Side-chain changes in a minibinder against a DinB-like protein

The starting design was a 67-residue minibinder that laid its first and third helices against a DinB-like domain-containing protein from Bacillales.

Target sequence: MSNFVVDQLGFVRRQTVDYVRSISDADAEIIPAGLKNNIIWNLGHMYVVFEKFAFQLTGEETNDPANFSKLFSPGTKPSDWDIEPPTKSQIINLLTEQMERVESVLSSNLKEEINPHYKSSTGNTYSTVEQLLGFLIYHEAMHFATIKNIKSIINNS

Starting binder: GYTQEELEEMLMAALEKYFVAAMKGDKKAREALSAEMDYIASKQPFLQEAIDIFLGFLKSKYPENFQ

In silico complex, binder last:
């Protein structure tokens, strides 16, 4: 059964993955002047936040590929890394598999209430799986836009 | 003025509030947040694409709340 929220999330994810395929590993690692992160960090950060909202907060099994939470969690940045990050291709593969897990695991339970409800830092309450996936649509869109901006800065330097 | 990172953080917060306002059908809150999002995009135009993607989703999901 198709679901509009899952389909839209998949659409944004596919646009991001397709966009970054042609970006070289060298470009993906550049920290542009005036910014604190790079394309690799943005891709990994999408993965980590997605695991939280789609799986951890919904009570499903989560994945933590080696060192992703250490490298890409909120508050991290590439200049602090003390281990080698995964390659762009490795992250792309994980992002693709992650979206397939949403389609496989969550498509039939979108209306289910999460326990506990998630209360955001702005005081908003998300009470269903579908609402948490809706949050991910804007999170993905923000990081997609940021990745494009980084590439534009790199291209103009 | 705001840095790009500050504008991105402001947009994330505004979009989260906008999502809740859209779910509740709170048109007054949405209109105030639209003005804030327009300000942010006026300072960092690349952010308009993120706004457009999310608004497209919300209008499709809650069409009766976007007249």
């Amino acid at each position: 059964m198709s679901n509009f929220v899952v389909d839209q999330l998949g659409f944004v994810r596919r646009q991001t993955v397709d966009y970054v395929r042609s970006i070289s590993d060298a470009d993906a690692e550049i920290i542009p002047a005036g910014l604190k992160n790079n394309i690799i960090w943005n891709l990994g950060h999408m993965y980590v936040v997605f695991e939280k909202f789609a799986f951890q907060l919904t009570g499903e099994e989560t994945n933590d590929p080696a060192n992703f939470s250490k490298l890409f969690s909120p508050g991290t940045k590439p200049s602090d890394w003390d281990i080698e990050p995964p390659t762009k291709s490795q992250i792309i593969n994980l992002l693709t598999e992650q979206m397939e897990r949403v389609e496989s695991v969550l498509s039939s339970n979108l209306k289910e209430e999460i326990n506990p409800h998630y209360k955001s830092s702005t005081g908003n309450t998300y009470s269903t799986v579908e609402q948490l996936l809706g949050f991910l649509i804007y999170h993905e869109a923000m990081h997609f836009a940021t990745i494009k901006n980084i590439k534009s800065i790199i291209n103009n330097s | 003025g705001y840095t790009q990172e500050e504008l991105e953080e402001m947009l994330m917060a505004a979009l989260e509030k906008y999502f809740v306002a859209a779910m509740k059908g709170d048109k007054k809150a949405r209109e105030a947040l639209s003005a804030e999002m327009d300000y942010i995009a006026s300072k960092q135009p690349f952010l308009q694409e993120a706004i457009d993607i999310f608004l497209g989703f919300l209008k499709s999901k809650y069409p009766e709340n976007f007249q």

All structures here were computed, and every effect on binding is a prediction drawn from them, not a measurement.

The binder's helix 1 ran from the target's Lys36 loop, across Met142 and Tyr138, to the strands bearing Ser120, Asn124 and Tyr126. Helix 3 followed the target's helical surface from Asn149 past Ala141 and Ile137 to Phe4. Each variant was made from, and compared with, the best design up to that point, called the baseline.

1. Phe19→Ile, in helix 1, made the modelled interface deteriorate. The phenylalanine had rested against the target's Tyr126, Gln131 and Gly134, and the variant could not be placed reliably. A shorter, branched side chain probably could not cover this patch as a flat ring did.

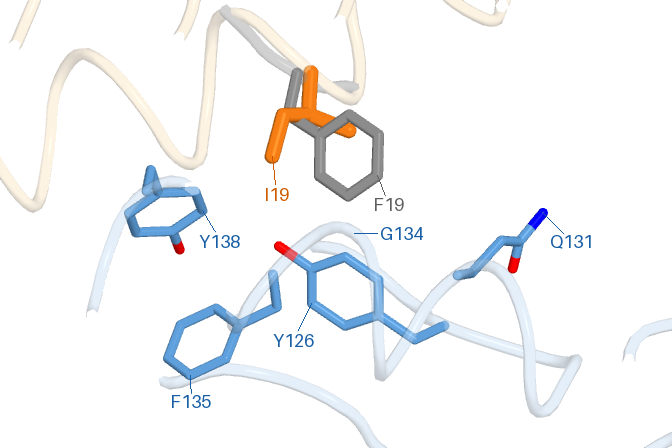
Phe19→Ile overlaid on the baseline pose, with the old side chain gray, the new one orange, and target residues including Tyr126, Gln131 and Gly134 blue. Each close-up shows one of several predicted models, with close polar atoms joined by dashes; some don't hold up in repeat predictions, and the text doesn't count them.

2. With Glu5→Ile, near the start of helix 1, the modelled interface deteriorated. The glutamate had lain against the target's Lys36 and formed a salt bridge with it. No trustworthy arrangement emerged for the variant, but isoleucine has no charge to offer a lysine, which may explain the loss.

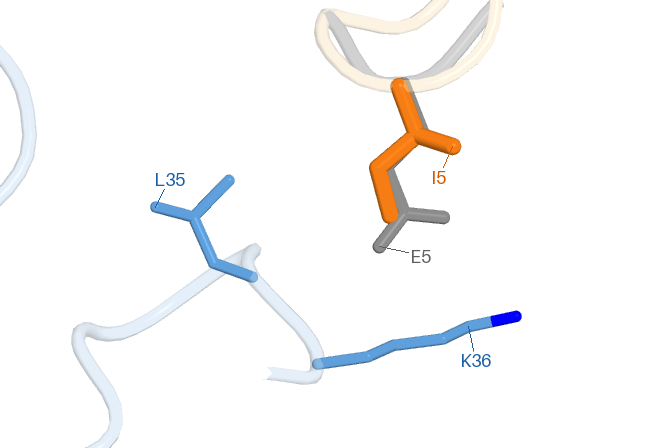
Glu5→Ile overlaid on the baseline pose, beside target Leu35 and Lys36.

3. Ala50→Arg, in helix 3, led to a poorer modelled interface. Alanine's methyl group had sat against the target's Ala141 and Met142. The variant's position was uncertain, though a long, charged side chain would plausibly be hard to accommodate on this close, nonpolar surface.

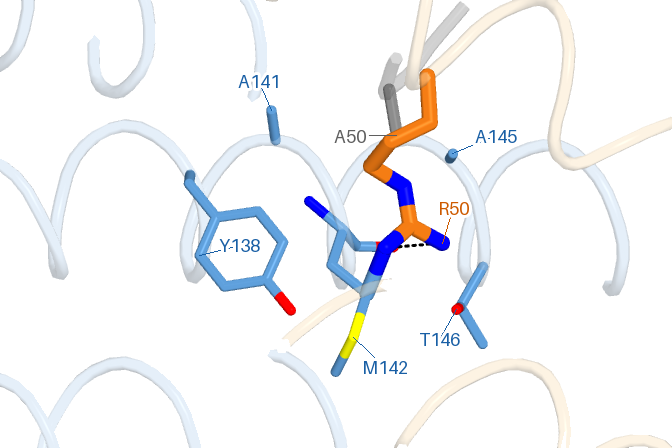
Ala50→Arg with target Tyr138, Ala141, Met142 and Ala145.

4. The modelled interface deteriorated with Glu16→Trp in helix 1. Glutamate had hydrogen-bonded to the target's Ser120 and Tyr126 while touching Tyr138. The variant had no dependable placement. Tryptophan is bulky and cannot accept hydrogen bonds as a carboxylate does, so it was probably a poor partner for these hydroxyl groups.

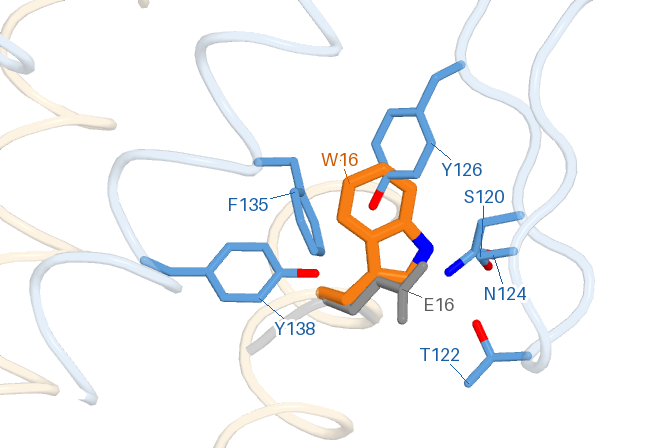
Glu16→Trp superimposed on the baseline pose, near target Ser120, Tyr126 and Tyr138.

5. Met12→Val, also in helix 1, worsened the modelled interface. Methionine had spread over the target's Tyr138, His139 and Met142. Valine has less reach and is less comfortable in a helix. Either could have mattered, but the variant's binding geometry was too uncertain to tell.

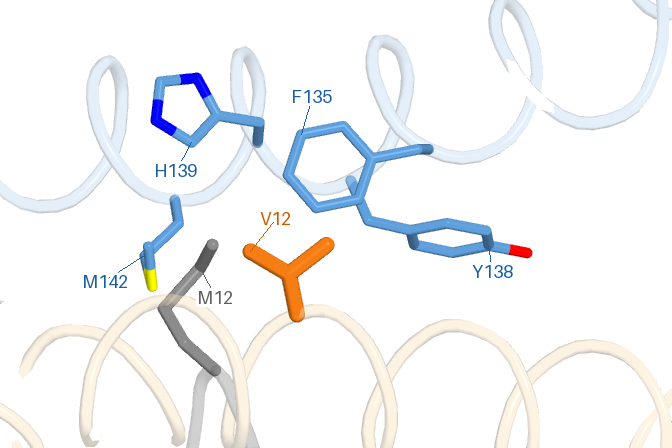
Met12→Val among target Phe135, Tyr138, His139 and Met142.

6. After Gln4→Asp, early in helix 1, the modelled interface deteriorated, leaving the starting design as the baseline. Glutamine had only grazed the target's Leu35 and Asn149, and the variant found no convincing position. Such marginal contacts do not explain the result.

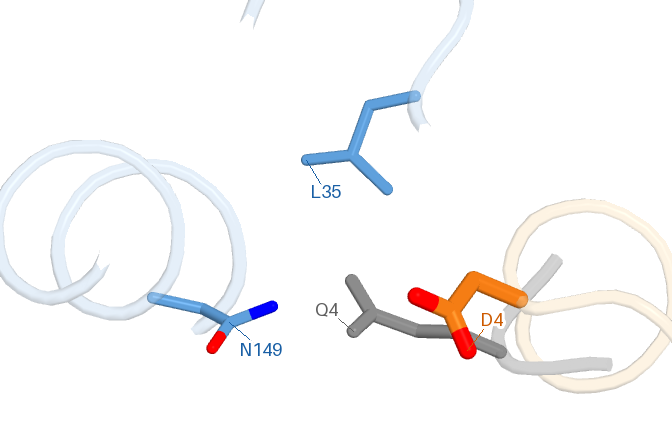
Gln4→Asp near target Leu35 and Asn149.

7. Ser60→Gly, late in helix 3, improved the modelled interface greatly. Serine had pressed against the target's Phe4, whereas glycine only brushed it. Glycine usually costs a helix some stability, but removing a polar side chain beside the ring may have let the two surfaces settle together more comfortably. Gly60 entered the baseline.

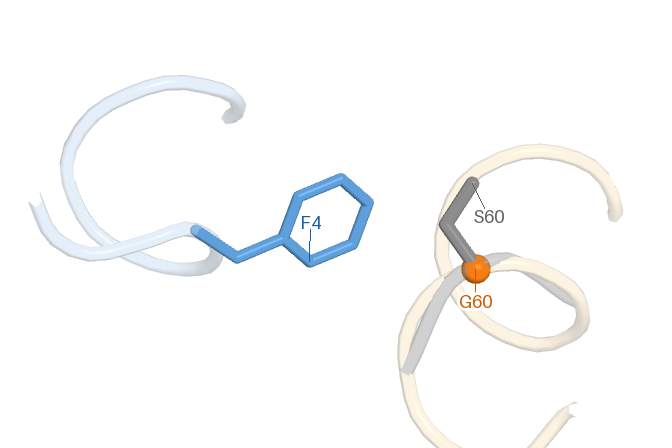
Ser60→Gly beside target Phe4.

8. Phe54→Tyr and Lys61→Ala came together in helix 3, and the modelled interface deteriorated sharply. Tyr54 kept contact with the target's Tyr138 but lost Ile137. Ala61 still touched target Phe4, but gave up lysine's contact with Val5 and its salt bridge to Glu130. Elsewhere, binder Glu16 lost a backbone hydrogen bond to target Asn124, and binder Met23 parted from target Gln131. These losses apparently outweighed any relief from removing a positive charge near target Lys111, though neither change can be blamed alone.

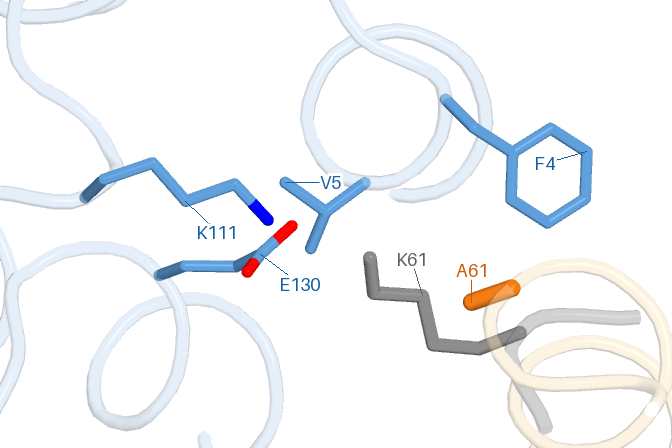
Lys61→Ala with target Phe4, Val5, Lys111 and Glu130.

9. Phe46→Leu, in helix 3, caused a large deterioration in the modelled interface. The ring had covered the target's Ala145, Thr146 and Asn149, and the leucine variant could not be positioned with confidence. Since leucine is also hydrophobic, the ring's breadth or shape seems to have mattered.

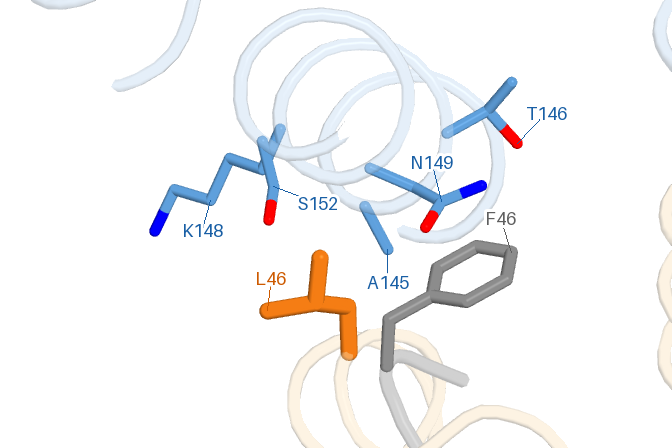
Phe46→Leu facing target Ala145, Thr146, Lys148 and Asn149.

10. With Ala50→Pro, the modelled interface improved markedly. Proline kept alanine's contacts with the target's Ala141 and Met142 and also reached Ala145. It often disrupts helices because it lacks a backbone NH, but here its compact ring seems to have filled a shallow nonpolar space that had not suited arginine. Pro50 joined Gly60 in the baseline.

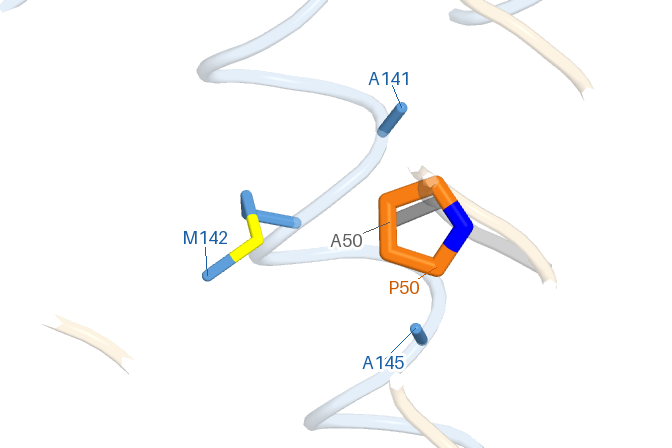
Ala50→Pro against target Ala141, Met142 and Ala145.

11. Glu16→His made the modelled interface deteriorate. In this baseline, glutamate hydrogen-bonded to the target's Ser120, Thr122 and Tyr126, with a backbone hydrogen bond to Asn124. Histidine bonded to Asn124, Tyr126 and Tyr138, but let go of Ser120, Thr122 and the backbone link. Binder Phe19 and Val20 also lost contact with target Tyr126 and Asn124, respectively, suggesting that the ring disturbed the packing nearby.

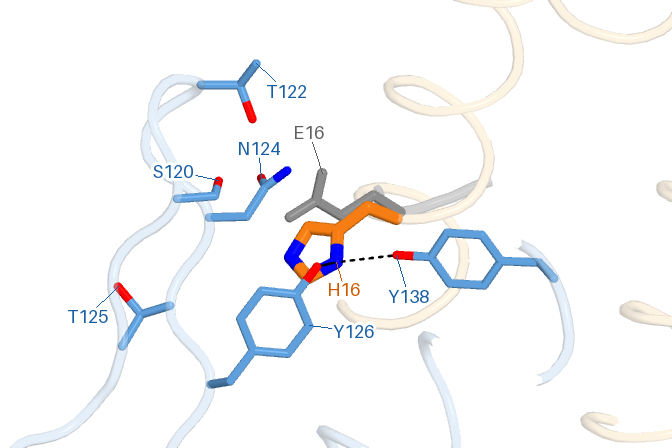
Glu16→His among target Ser120, Thr122, Asn124, Tyr126 and Tyr138.

12. When Glu16→Asp was paired with Phe54→Val, the modelled interface deteriorated. Aspartate kept glutamate's hydrogen bonds and added others to the target's Asn124 and Tyr138, while binder Lys17 met target Thr122. Valine held on to target Tyr138 but lost Ile137. Thinner packing under helix 3 may have outweighed the richer polar network, although the pair did not separate the two effects. Neither change was carried forward from this variant.

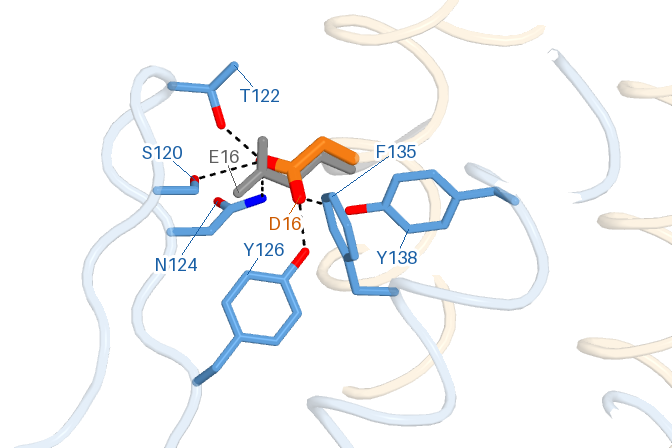
Glu16→Asp with target Ser120, Thr122, Asn124, Tyr126 and Tyr138.

13. Phe54→Tyr with Gly60→Tyr left the modelled interface much worse. Tyr54 retained phenylalanine's contacts with the target's Ile137 and Tyr138, while Tyr60 found no lasting partner. Binder Gln4 gained a contact with target Leu35, but binder Phe19, Met23 and Leu47 lost theirs with target Gly134, Gln131 and Met142, respectively. Losses on both helices suggest that the binder shifted, and either change could have been responsible.

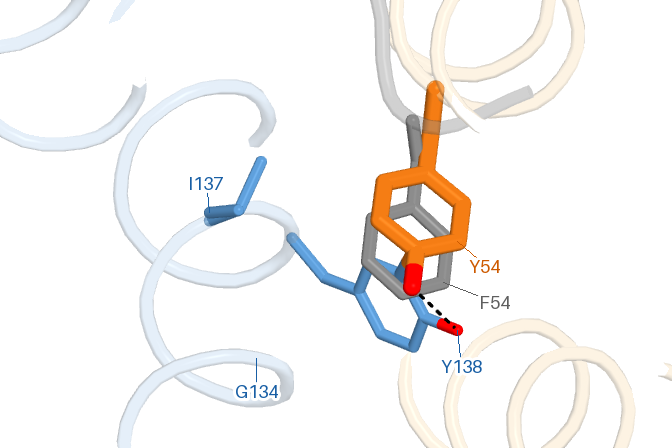
Phe54→Tyr beside target Gly134, Ile137 and Tyr138.

14. The modelled interface deteriorated steeply with Phe57→Ile in helix 3. Phenylalanine had spanned the target's Phe4, Val5, Gln8, Gly134 and Ile137, and isoleucine no longer reached Val5 or Gly134. Although binder Glu16 picked up target Phe135, binder Leu47, Ile53 and Phe54 came away from target Met142, Ala141 and Ile137, respectively. A ring here probably helped to seat the whole helix.

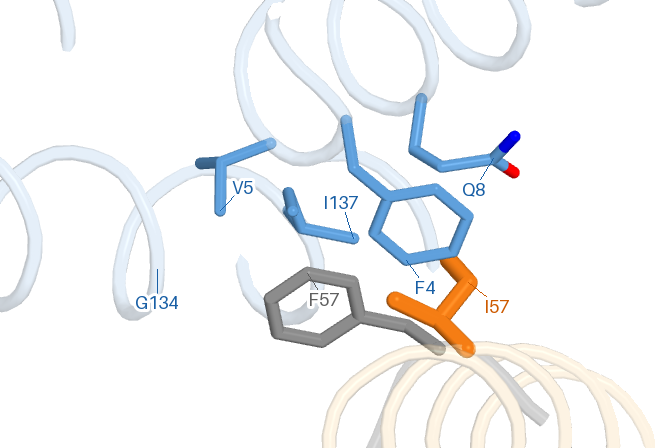
Phe57→Ile among target Phe4, Val5, Gln8, Gly134 and Ile137.

15. Phe19→Leu brought a large deterioration in the modelled interface. Where phenylalanine had lain firmly on the target's Tyr126, Gln131 and Gly134, leucine merely skimmed those residues and Phe135. Together with the isoleucine variant, this suggests that the patch needed a broad aromatic face more than simple hydrophobicity.

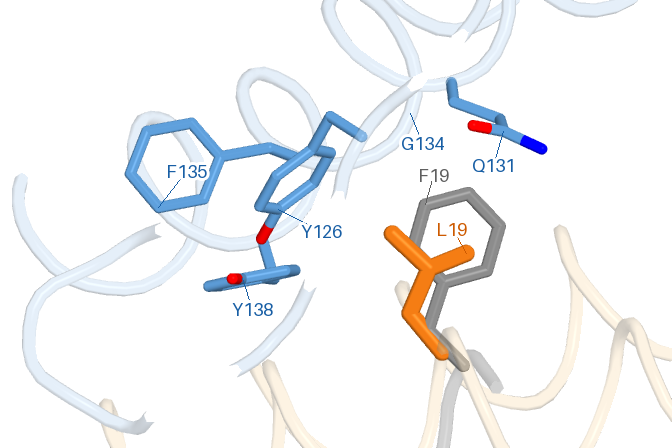
Phe19→Leu facing target Tyr126, Gln131, Gly134 and Phe135.

16. With Pro50→Gln, the modelled interface deteriorated severely. Proline had nestled against the target's Ala141, Met142 and Ala145, and no reliable complex emerged with glutamine. Like arginine, it was probably too long and too polar for the site.

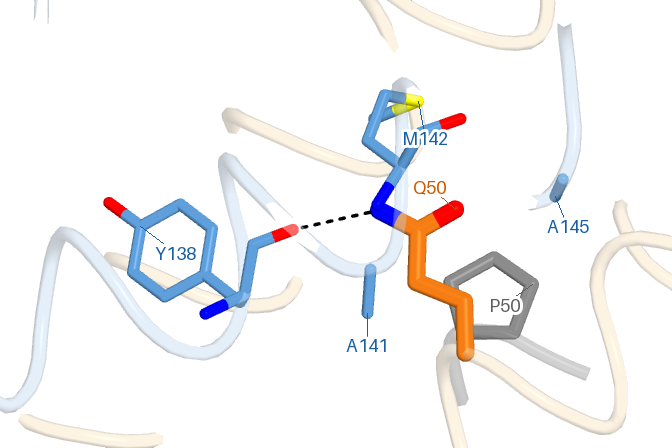
Pro50→Gln with target Tyr138, Ala141, Met142 and Ala145.

17. Glu8→His, in helix 1, left the modelled interface essentially unchanged. Both side chains leaned on the target's Met142, so this contact apparently did not depend on a negative charge. The baseline kept Glu8.

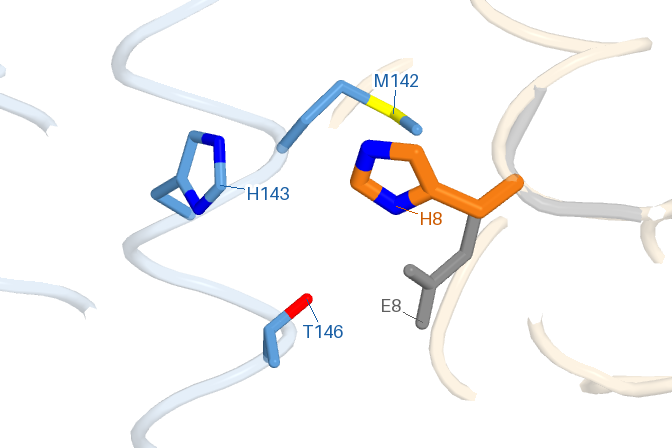
Glu8→His near target Met142, His143 and Thr146.

18. Glu16→Asp was combined with Phe57→Tyr, and the modelled interface improved. Aspartate hydrogen-bonded to the target's Ser120, Thr122, Asn124, Tyr126 and Tyr138, keeping the backbone bond to Asn124, and both it and binder Lys17 rested on target Thr122. Tyr57 retained target Phe4, Val5, Gln8 and Ile137 but not Gly134, while binder Lys61 lost touch with target Val5. The shorter acid may have fitted the polar cluster better, but neither change was tested alone. Both entered the baseline.

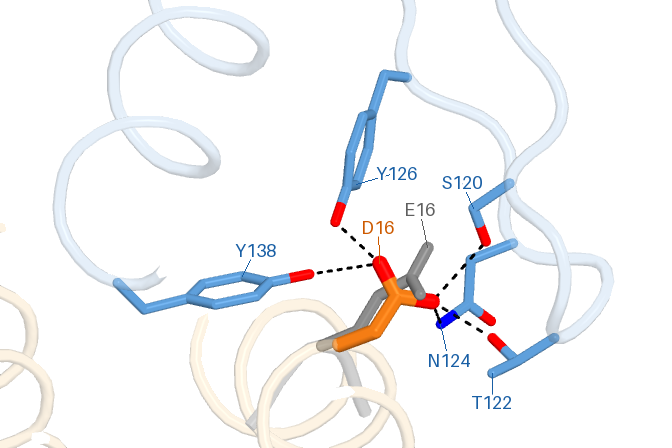
Glu16→Asp amid target Ser120, Thr122, Asn124, Tyr126 and Tyr138.

19. After Phe19→Trp, the modelled interface stayed about level. Tryptophan covered the target's Tyr126, Gln131 and Gly134 and extended to Phe135 and Tyr138. However, binder Asp16 lost its packing against target Thr122 and its backbone bond to Asn124, and binder Met23 left target Gln131. The gains and losses may have cancelled, and Phe19 was retained.

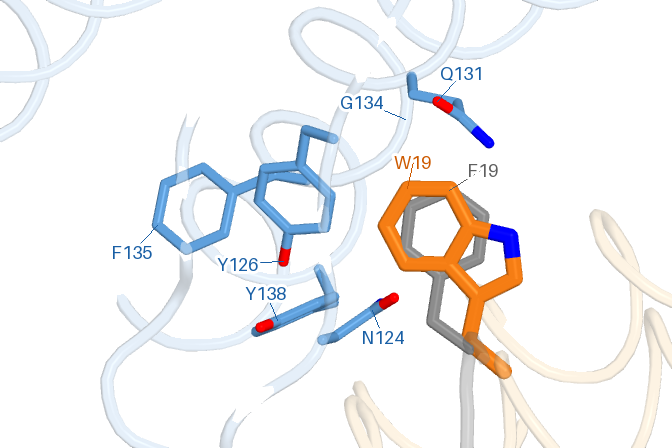
Phe19→Trp against target Tyr126, Gln131, Gly134, Phe135 and Tyr138.

The best design overall was variant 18, carrying Glu16→Asp, Ala50→Pro, Phe57→Tyr and Ser60→Gly. Its interface was modelled with confidence and was predicted to be far better than that of the starting design.

Final binder: GYTQEELEEMLMAALDKYFVAAMKGDKKAREALSAEMDYIASKQPFLQEPIDIFLGYLKGKYPENFQ

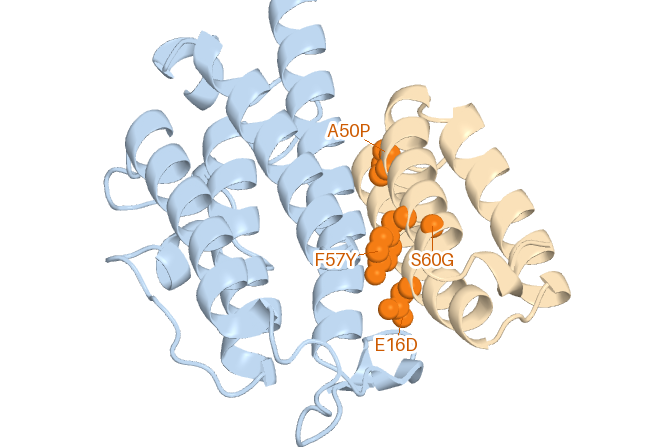
The final complex, with the target pale blue, the binder pale orange and the side chains that differ from the start shown as orange spheres.

For this target, the predictions favor a hydrophobic face built around aromatic rings at binder positions 19, 46 and 57. Position 19 took phenylalanine or tryptophan over target Tyr126 and Gly134, position 46 preferred phenylalanine over target Ala145 and Asn149, and position 57 worked with phenylalanine or tyrosine between target Phe4 and Ile137. Binder Met12 is worth keeping against target Tyr138 and Met142. So, probably, is binder Phe54, although it was only ever changed alongside another residue.

The largest predicted gains came from compact residues in helix 3: proline at 50, against target Ala141, Met142 and Ala145, and glycine at 60, beside target Phe4. Among the polar contacts, the models favor an acid at binder position 16 to engage the target's side chains from Ser120 to Tyr126, with aspartate in the best combination. They also favor binder Glu5 opposite target Lys36 and, less certainly, binder Lys61 opposite target Glu130. They argue against trading the binder's interface rings for smaller aliphatic groups, putting a ring at 16, or placing a long polar side chain at 50.